A lysine on one strand of the target stood where a charged loop met a largely hydrophobic patch, and the starting nanobody (VHH) engaged it through both a hydrogen bond and a salt bridge. The target was a bacterial protein containing a type IV restriction endonuclease Mrr domain. Every structure and every effect on binding described here was computed rather than measured.

Target sequence: MTMKGKALLRQAGFEIFDKSEGVEHRYWKERIANFYRGKGFKVIVEEPVNGYADIVVENKGKRIAVEIETGNSDALANIRKDIKAGFHTILSVSTNGAVLDKIKHQVKDDYLDRDERIKLLLAQDFDI

Starting nanobody: QVQLQESGGGLVQAGGSLRLSCVASGRLSSDWAMVWFRQAPGKERKFVAAIKGEKTEYAESVKGRFTISRDNAKNTVHLQMNSLKPEDTAVYYCHSVHELIYLSYWGKGTQVTVSS

In silico complex, binder last:
Amino acid sequence: MTMKGKALLRQAGFEIFDKSEGVEHRYWKERIANFYRGKGFKVIVEEPVNGYADIVVENKGKRIAVEIETGNSDALANIRKDIKAGFHTILSVSTNGAVLDKIKHQVKDDYLDRDERIKLLLAQDFDI
Amino acid sequence: QVQLQESGGGLVQAGGSLRLSCVASGRLSSDWAMVWFRQAPGKERKFVAAIKGEKTEYAESVKGRFTISRDNAKNTVHLQMNSLKPEDTAVYYCHSVHELIYLSYWGKGTQVTVSS
Repeated sequence: MTMKGKALLRQAGFEIFDKSEGVEHRYWKERIANFYRGKGFKVIVEEPVNGYADIVVENKGKRIAVEIETGNSDALANIRKDIKAGFHTILSVSTNGAVLDKIKHQVKDDYLDRDERIKLLLAQDFDI
Repeated sequence: QVQLQESGGGLVQAGGSLRLSCVASGRLSSDWAMVWFRQAPGKERKFVAAIKGEKTEYAESVKGRFTISRDNAKNTVHLQMNSLKPEDTAVYYCHSVHELIYLSYWGKGTQVTVSS
């Protein structure tokens, strides 16, 4: 994006600091974080540059990683990173059915489809 | 998105038996609780039986007559209903619950009718 394009976005009220994160991804990240906040859980929302899970939720003394998948990142890499980080449960939340189907196949091909730590979900599974 | 589909309902005479099945479209690991509810006409849905891992719970009205079981390899939960009574007549719903991640799914229900 050119400097002139960034100036036009600011004039329309858009924040340039979100340039590394798509609008759909930020939308669902905030909505799912609010779902868990509404239940009274401890919720940490990470910025995309940190390399951490999109959302970390703590419930019943256990850490839950939430990854929002719009189809623009390596979902398997995100799952493996969160396994290595020691999360008790990993939610891979796809924003549409096509992305979910792709991730299901990838997880099965990597022999992760029976790992009980991993939940493959749609954003619609949250009552938002 | 997980979808639950019940089957095995129908018409049976009092004292008879039925076996209900609930098949999940996606894998529900052992940390999901699987629950049967029933709803008689004009009544609220009422708990019948639940299974999570190896633990089971039953409503008092069905203890000794109904047995819940789970086949994780087939993503299927069963409700064996013996010694059926007219009072067991209802739509039976399968329900899955994960308490840690606070998500749940409902099936569409299957009709059980017990004639006297």

Residues are numbered sequentially along each chain, without an antibody scheme. The binder's CDR1 faced that lysine, target K119, and the loop before it, while CDR3 lay across the hydrophobic patch. Each trial mutated the best design so far, called the parent, and only an improvement replaced it.

## Trial 1: Position 29

The mutation S29→K replaced a CDR1 serine that rested against target E116 and hydrogen-bonded to target K119. The variant was predicted to bind worse than the parent. It yielded no reliable model of the complex, but a long, positive side chain beside the target's lysine may have been repelled.

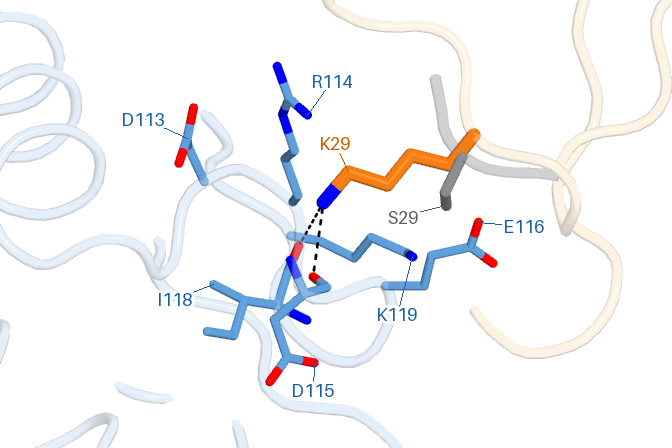
S29→K near target E116 and K119, with the old side chain gray, the new one orange and target residues blue. The close-ups each come from a single predicted structure, whose polar contacts are dashed; the text goes by what most predictions agree on, which may be fewer bonds.

## Trial 2: Positions 29 and 101

S29→D changed the same serine, while I101→F changed a CDR3 residue that touched target L91 and made a backbone hydrogen bond to target Y36. The pair amounted to a large loss for predicted binding. The new contacts could not be established. The phenyl ring may have been too bulky, although the aspartate could also have been responsible.

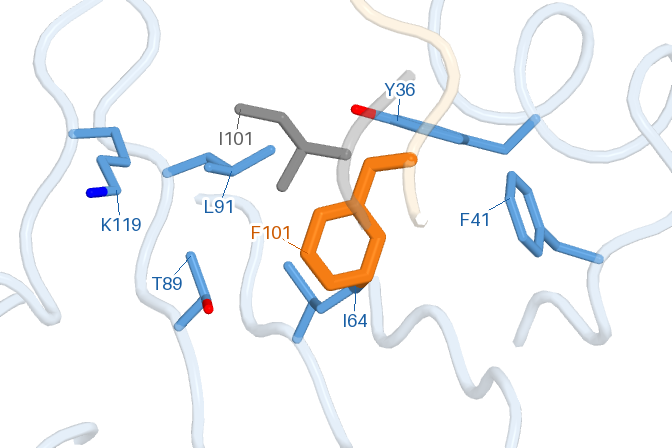
I101→F among target Y36, I64 and L91.

## Trial 3: Position 105

Y105→T shortened a CDR3 tyrosine that both lay against target D125 and hydrogen-bonded to it. The predicted outcome was a loss of affinity. No dependable structure emerged, but threonine probably could not place its hydroxyl as far out as tyrosine did.

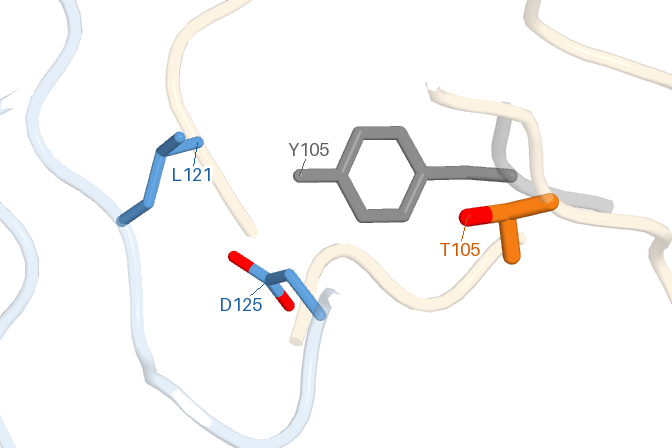
Y105→T beside target L121 and D125.

## Trial 4: Positions 27 and 31

R27→H and D31→E altered two charged CDR1 residues. The arginine had pressed against the similarly charged target R114, and the aspartate had formed the salt bridge with target K119, close to target E116. Upon these mutations, the complex was predicted to form much less readily. Its geometry was uncertain, and keeping a negative charge at position 31 was not enough to protect this pair.

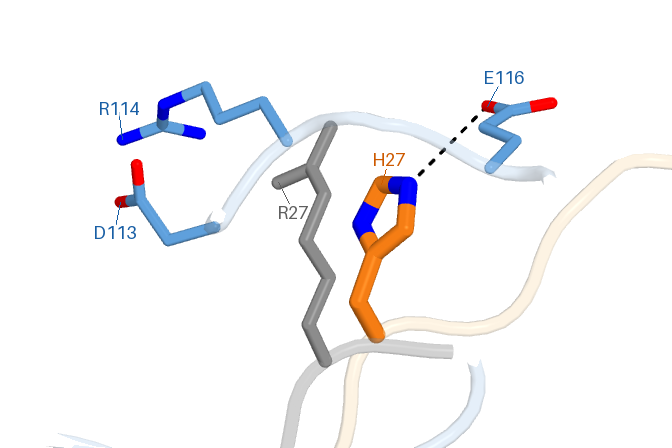
R27→H near target D113, R114 and E116.

## Trial 5: Position 100

L100→V trimmed a CDR3 leucine that nestled against target N59, K62 and I64 and made a backbone hydrogen bond to the asparagine. Carrying valine, the binder formed a far weaker predicted interaction than the parent did. It could not be placed reliably on the target. Valine is shorter and branches next to the backbone, so it plausibly lacked the reach or strained the loop.

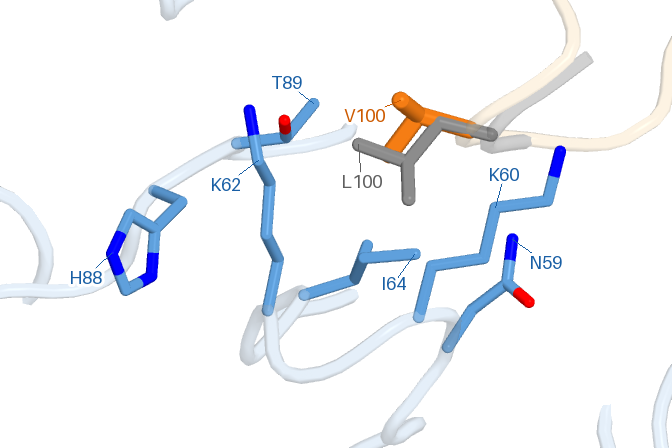
L100→V among target N59, K62 and I64.

## Trial 6: Position 29

S29→H put a ring in place of the serine that touched target E116 and K119. In the prediction, this form performed on a par with the parent, which was retained. Histidine preserved both the packing and the hydrogen bond. The position thus seemed to have room for a larger polar group, suggesting that lysine had suffered from its charge or flexibility.

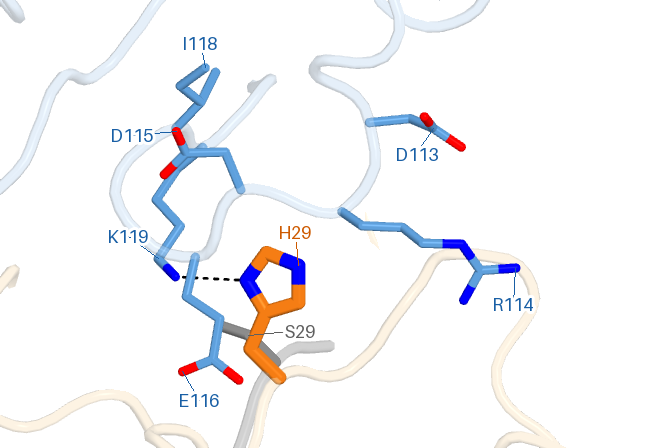
S29→H beside target E116 and K119.

## Trial 7: Positions 101 and 104

I101→P replaced the isoleucine contacting target Y36 and L91, and S104→N replaced a serine with no consistent target contact. The variant was expected to bind far worse. Its bound arrangement remained unresolved. Proline lacks an amide hydrogen and restricts the backbone, making it the likelier cause, though the mutations were not separated.

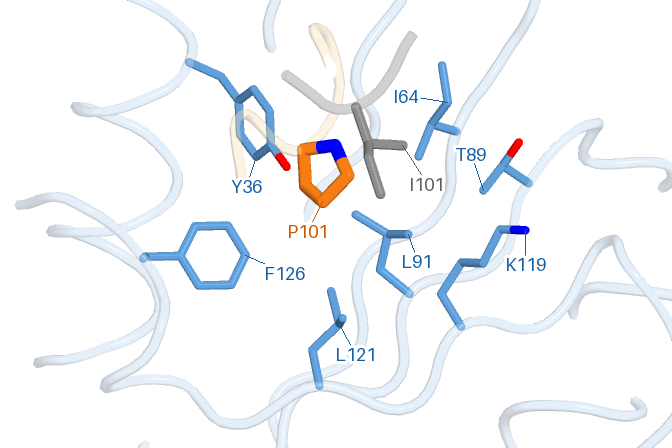
I101→P near target Y36, L91 and K119.

## Trial 8: Positions 30 and 98

S30→F changed a serine hydrogen-bonded to target E116, and H98→N changed a histidine that only grazed target K119. Together they were a heavy loss for computed binding. No trustworthy model showed why. Phenylalanine cannot supply a side-chain hydrogen bond, which may have contributed.

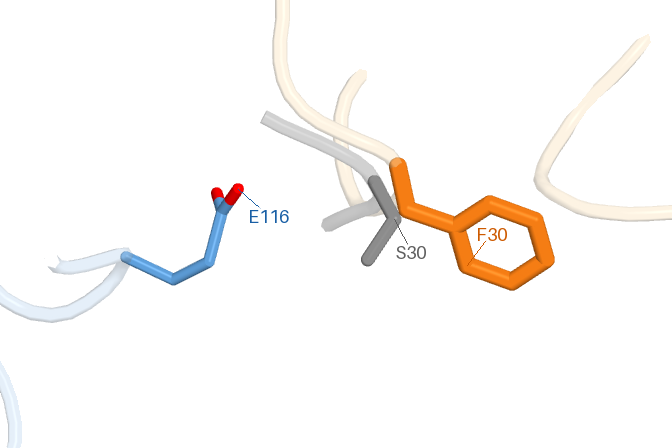
S30→F beside target E116.

## Trial 9: Positions 31 and 102

D31→F replaced the salt-bridge partner of target K119, while Y102→W enlarged a ring lying against target K39 and F41. The predicted result was a steep drop in affinity. The new side chains could not be located with confidence, so the missing charge and crowding by tryptophan both remained possible causes.

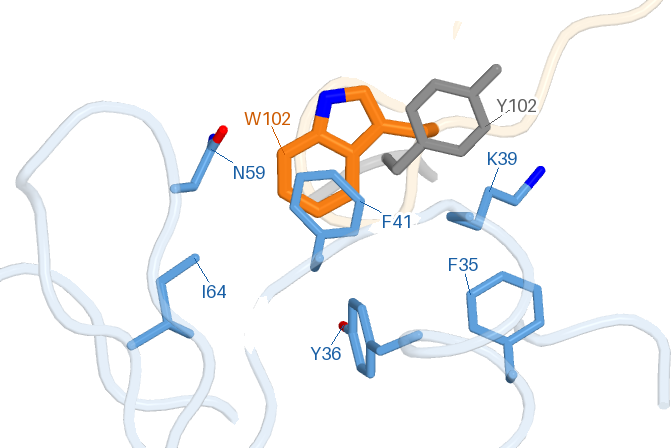
Y102→W among target F35, K39 and F41.

## Trial 10: Positions 31 and 100

D31→Q neutralized the aspartate facing target K119, and L100→P replaced the leucine against target N59, K62 and I64. With these mutations, the complex was expected to form far less readily. No reliable structure was obtained, but the pair may have weakened the hold of both CDR1 and CDR3.

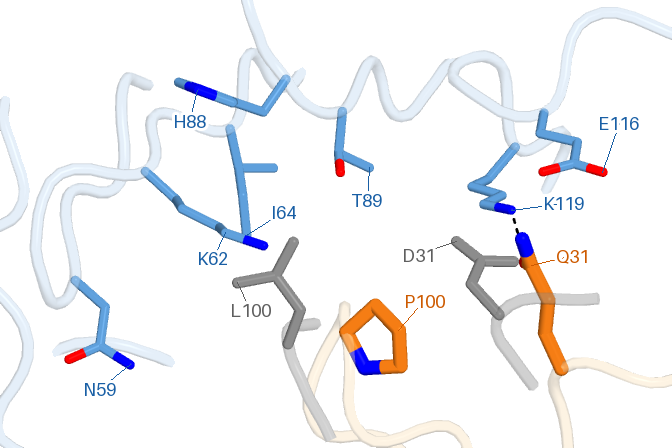
L100→P and D31→Q with target N59, K62, I64, E116 and K119.

## Trial 11: Positions 102 and 103

Y102→L replaced the tyrosine on target K39 and F41, and L103→I reshaped a leucine touching target F35, L121 and F126. Carrying both, the binder made a stronger predicted interaction and became the new parent.

Binder L102 kept the tyrosine's partners and added target F35, while binder I103 exchanged target F35 for D125 and kept its other two partners. A salt bridge between binder E99 and target K60 disappeared. A closer hydrophobic fit may have outweighed that loss, but neither mutation could be credited alone.

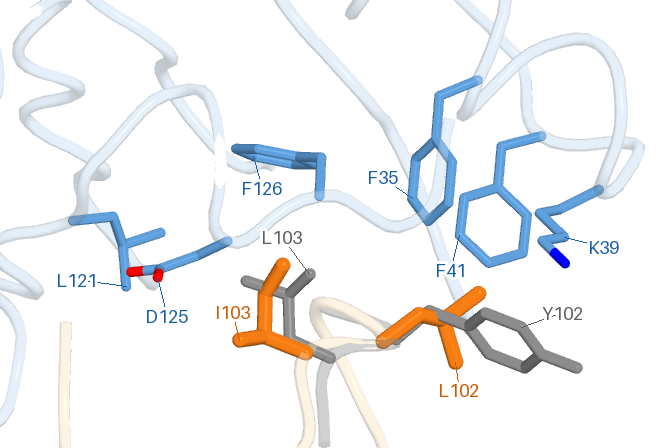
Y102→L and L103→I against target F35, K39, F41, L121, D125 and F126.

## Trial 12: Positions 31 and 101

D31→S removed the charge paired with target K119, and I101→L moved the branch point of the residue contacting target Y36 and L91. This form was computed to perform far worse than the new parent. Its contacts were indeterminate. Either the absent salt bridge or the altered hydrophobic shape could have accounted for the result.

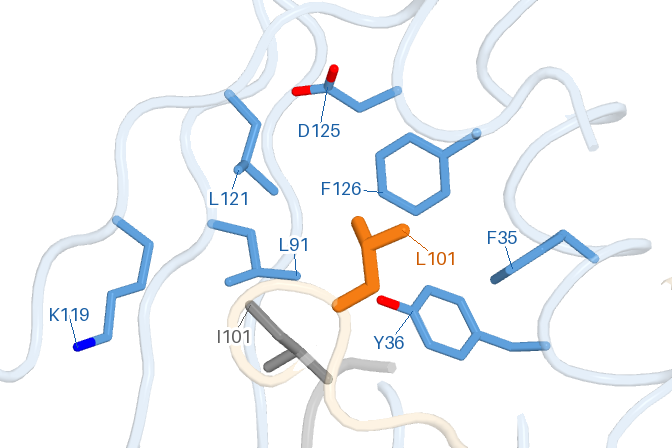
I101→L among target Y36, L91 and L121.

## Trial 13: Position 105

Y105→H put a smaller, more polar ring in place of the tyrosine on target D125. The variant was predicted to bind much worse. Histidine kept the hydrogen bond but no longer packed against the aspartate, and binder I103 lost contact with target L121. A hydrogen bond alone apparently could not substitute for the tyrosine's fit.

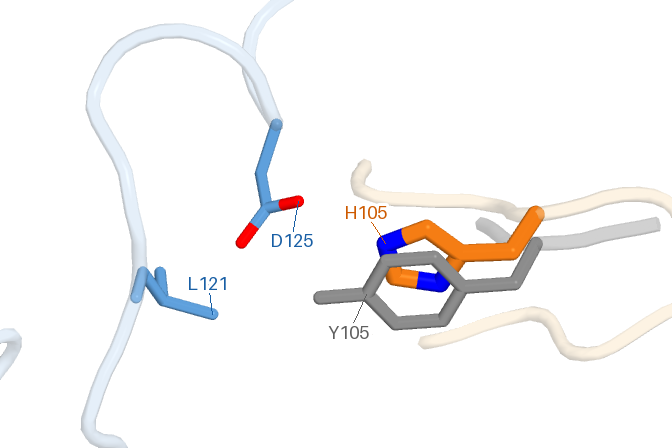
Y105→H beside target L121 and D125.

## Trial 14: Positions 102 and 105

L102→Y restored tyrosine where leucine touched target F35, K39 and F41, while Y105→F removed the hydroxyl from the residue bonded to target D125. The combination was a loss for modelled binding.

Binder Y102 retained all the leucine's partners, so reaching target F35 did not require leucine, and binder I101 gained contact with target I64. Binder F105 still lay against target D125 but made no hydrogen bond, a plausible source of the loss that this pair did not isolate.

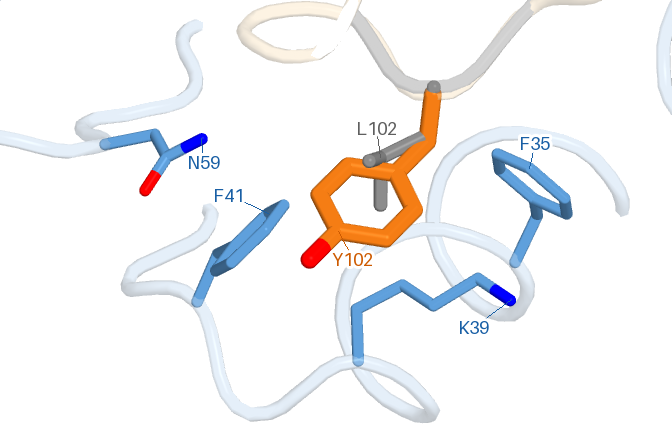
L102→Y among target F35, K39 and F41.

## Trial 15: Position 27

R27→W replaced the arginine that lay against target R114. The predicted outcome was a gain of affinity, and the variant became the parent. Tryptophan spread along target D113, R114, D115 and E116, and binder H98 settled against target K119. The broad, neutral ring probably relieved repulsion between the arginines while covering more of the loop. Histidine had offered less surface in trial 4, although a second mutation clouded that comparison.

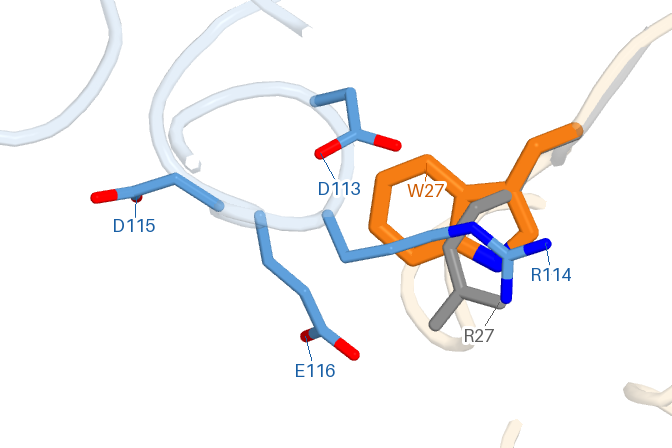
R27→W along target D113, R114, D115 and E116.

## Trial 16: Position 105

Y105→F, now on its own, changed the tyrosine that touched and hydrogen-bonded to target D125. Upon this mutation, the modelled complex formed less readily. The ring stayed against the aspartate, but the hydrogen bond vanished, as did the packing of binder H98 against target K119. Together with the threonine and histidine variants, this suggested that both tyrosine's ring and its hydroxyl mattered.

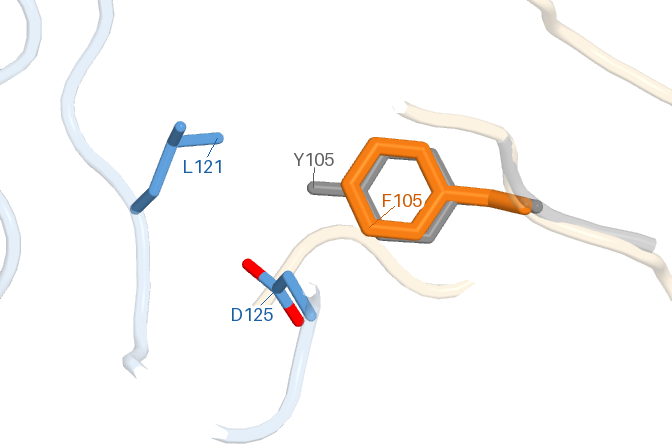
Y105→F beside target L121 and D125.

## Trial 17: Positions 31 and 101

D31→W replaced the aspartate paired with target K119, and I101→V shortened the isoleucine then contacting target Y36, L91 and K119. With both, the binder's predicted interaction was far weaker than the parent's.

Valine kept the backbone bond to target Y36 and touched target I64 and L91, while tryptophan met target K60 and the salt bridge was gone. Binder S29 lost its bond to target K119, and binder W27 lost target R114 and D115, although binder Q1 gained a backbone hydrogen bond to target L120. The pattern suggested a displaced CDR1, without establishing which mutation was responsible.

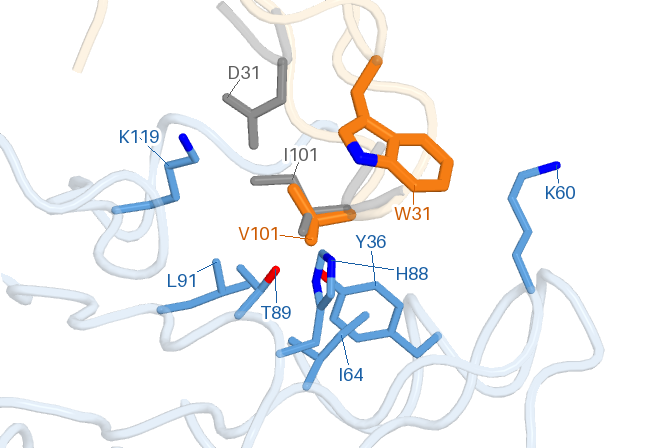
I101→V and D31→W with target Y36, K60, I64, L91 and K119.

## The resulting design

The best design carried R27→W, Y102→L and L103→I. Its interface was modelled with confidence, and it was predicted to bind far better than the starting nanobody.

Final sequence: QVQLQESGGGLVQAGGSLRLSCVASGWLSSDWAMVWFRQAPGKERKFVAAIKGEKTEYAESVKGRFTISRDNAKNTVHLQMNSLKPEDTAVYYCHSVHELILISYWGKGTQVTVSS

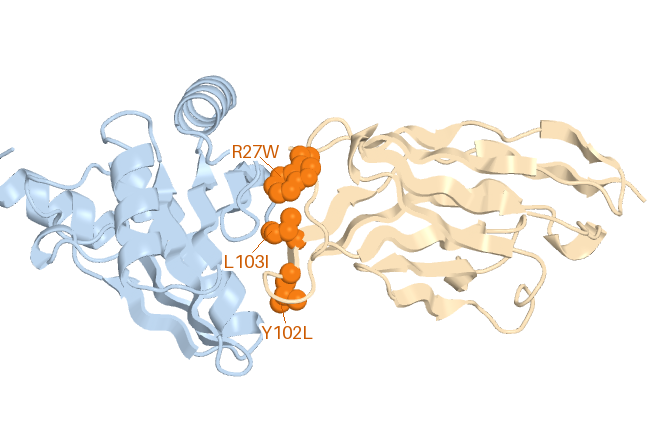
The whole final complex, with the target pale blue, the binder pale orange and the side chains that differ from the start as orange spheres.

The predictions favored a binder with a closely fitted aliphatic stretch in CDR3: L100 against target N59, K62 and I64, I101 against target L91, and the L102 and I103 pair across target F35, F41, L121 and F126. Beside it, they favored tyrosine at binder position 105, offering target D125 both packing and a hydrogen bond. In CDR1 they favored a broad, neutral aromatic at 27, hydrogen-bonding side chains at 29 and 30, and aspartate at 31 facing target K119.

They disfavored lysine at binder position 29, valine at 100 and every replacement tried at 105. All variants altered at 30, 31 or 101 also had much poorer predicted binding, but each carried two mutations, so the case for preserving those residues was less direct.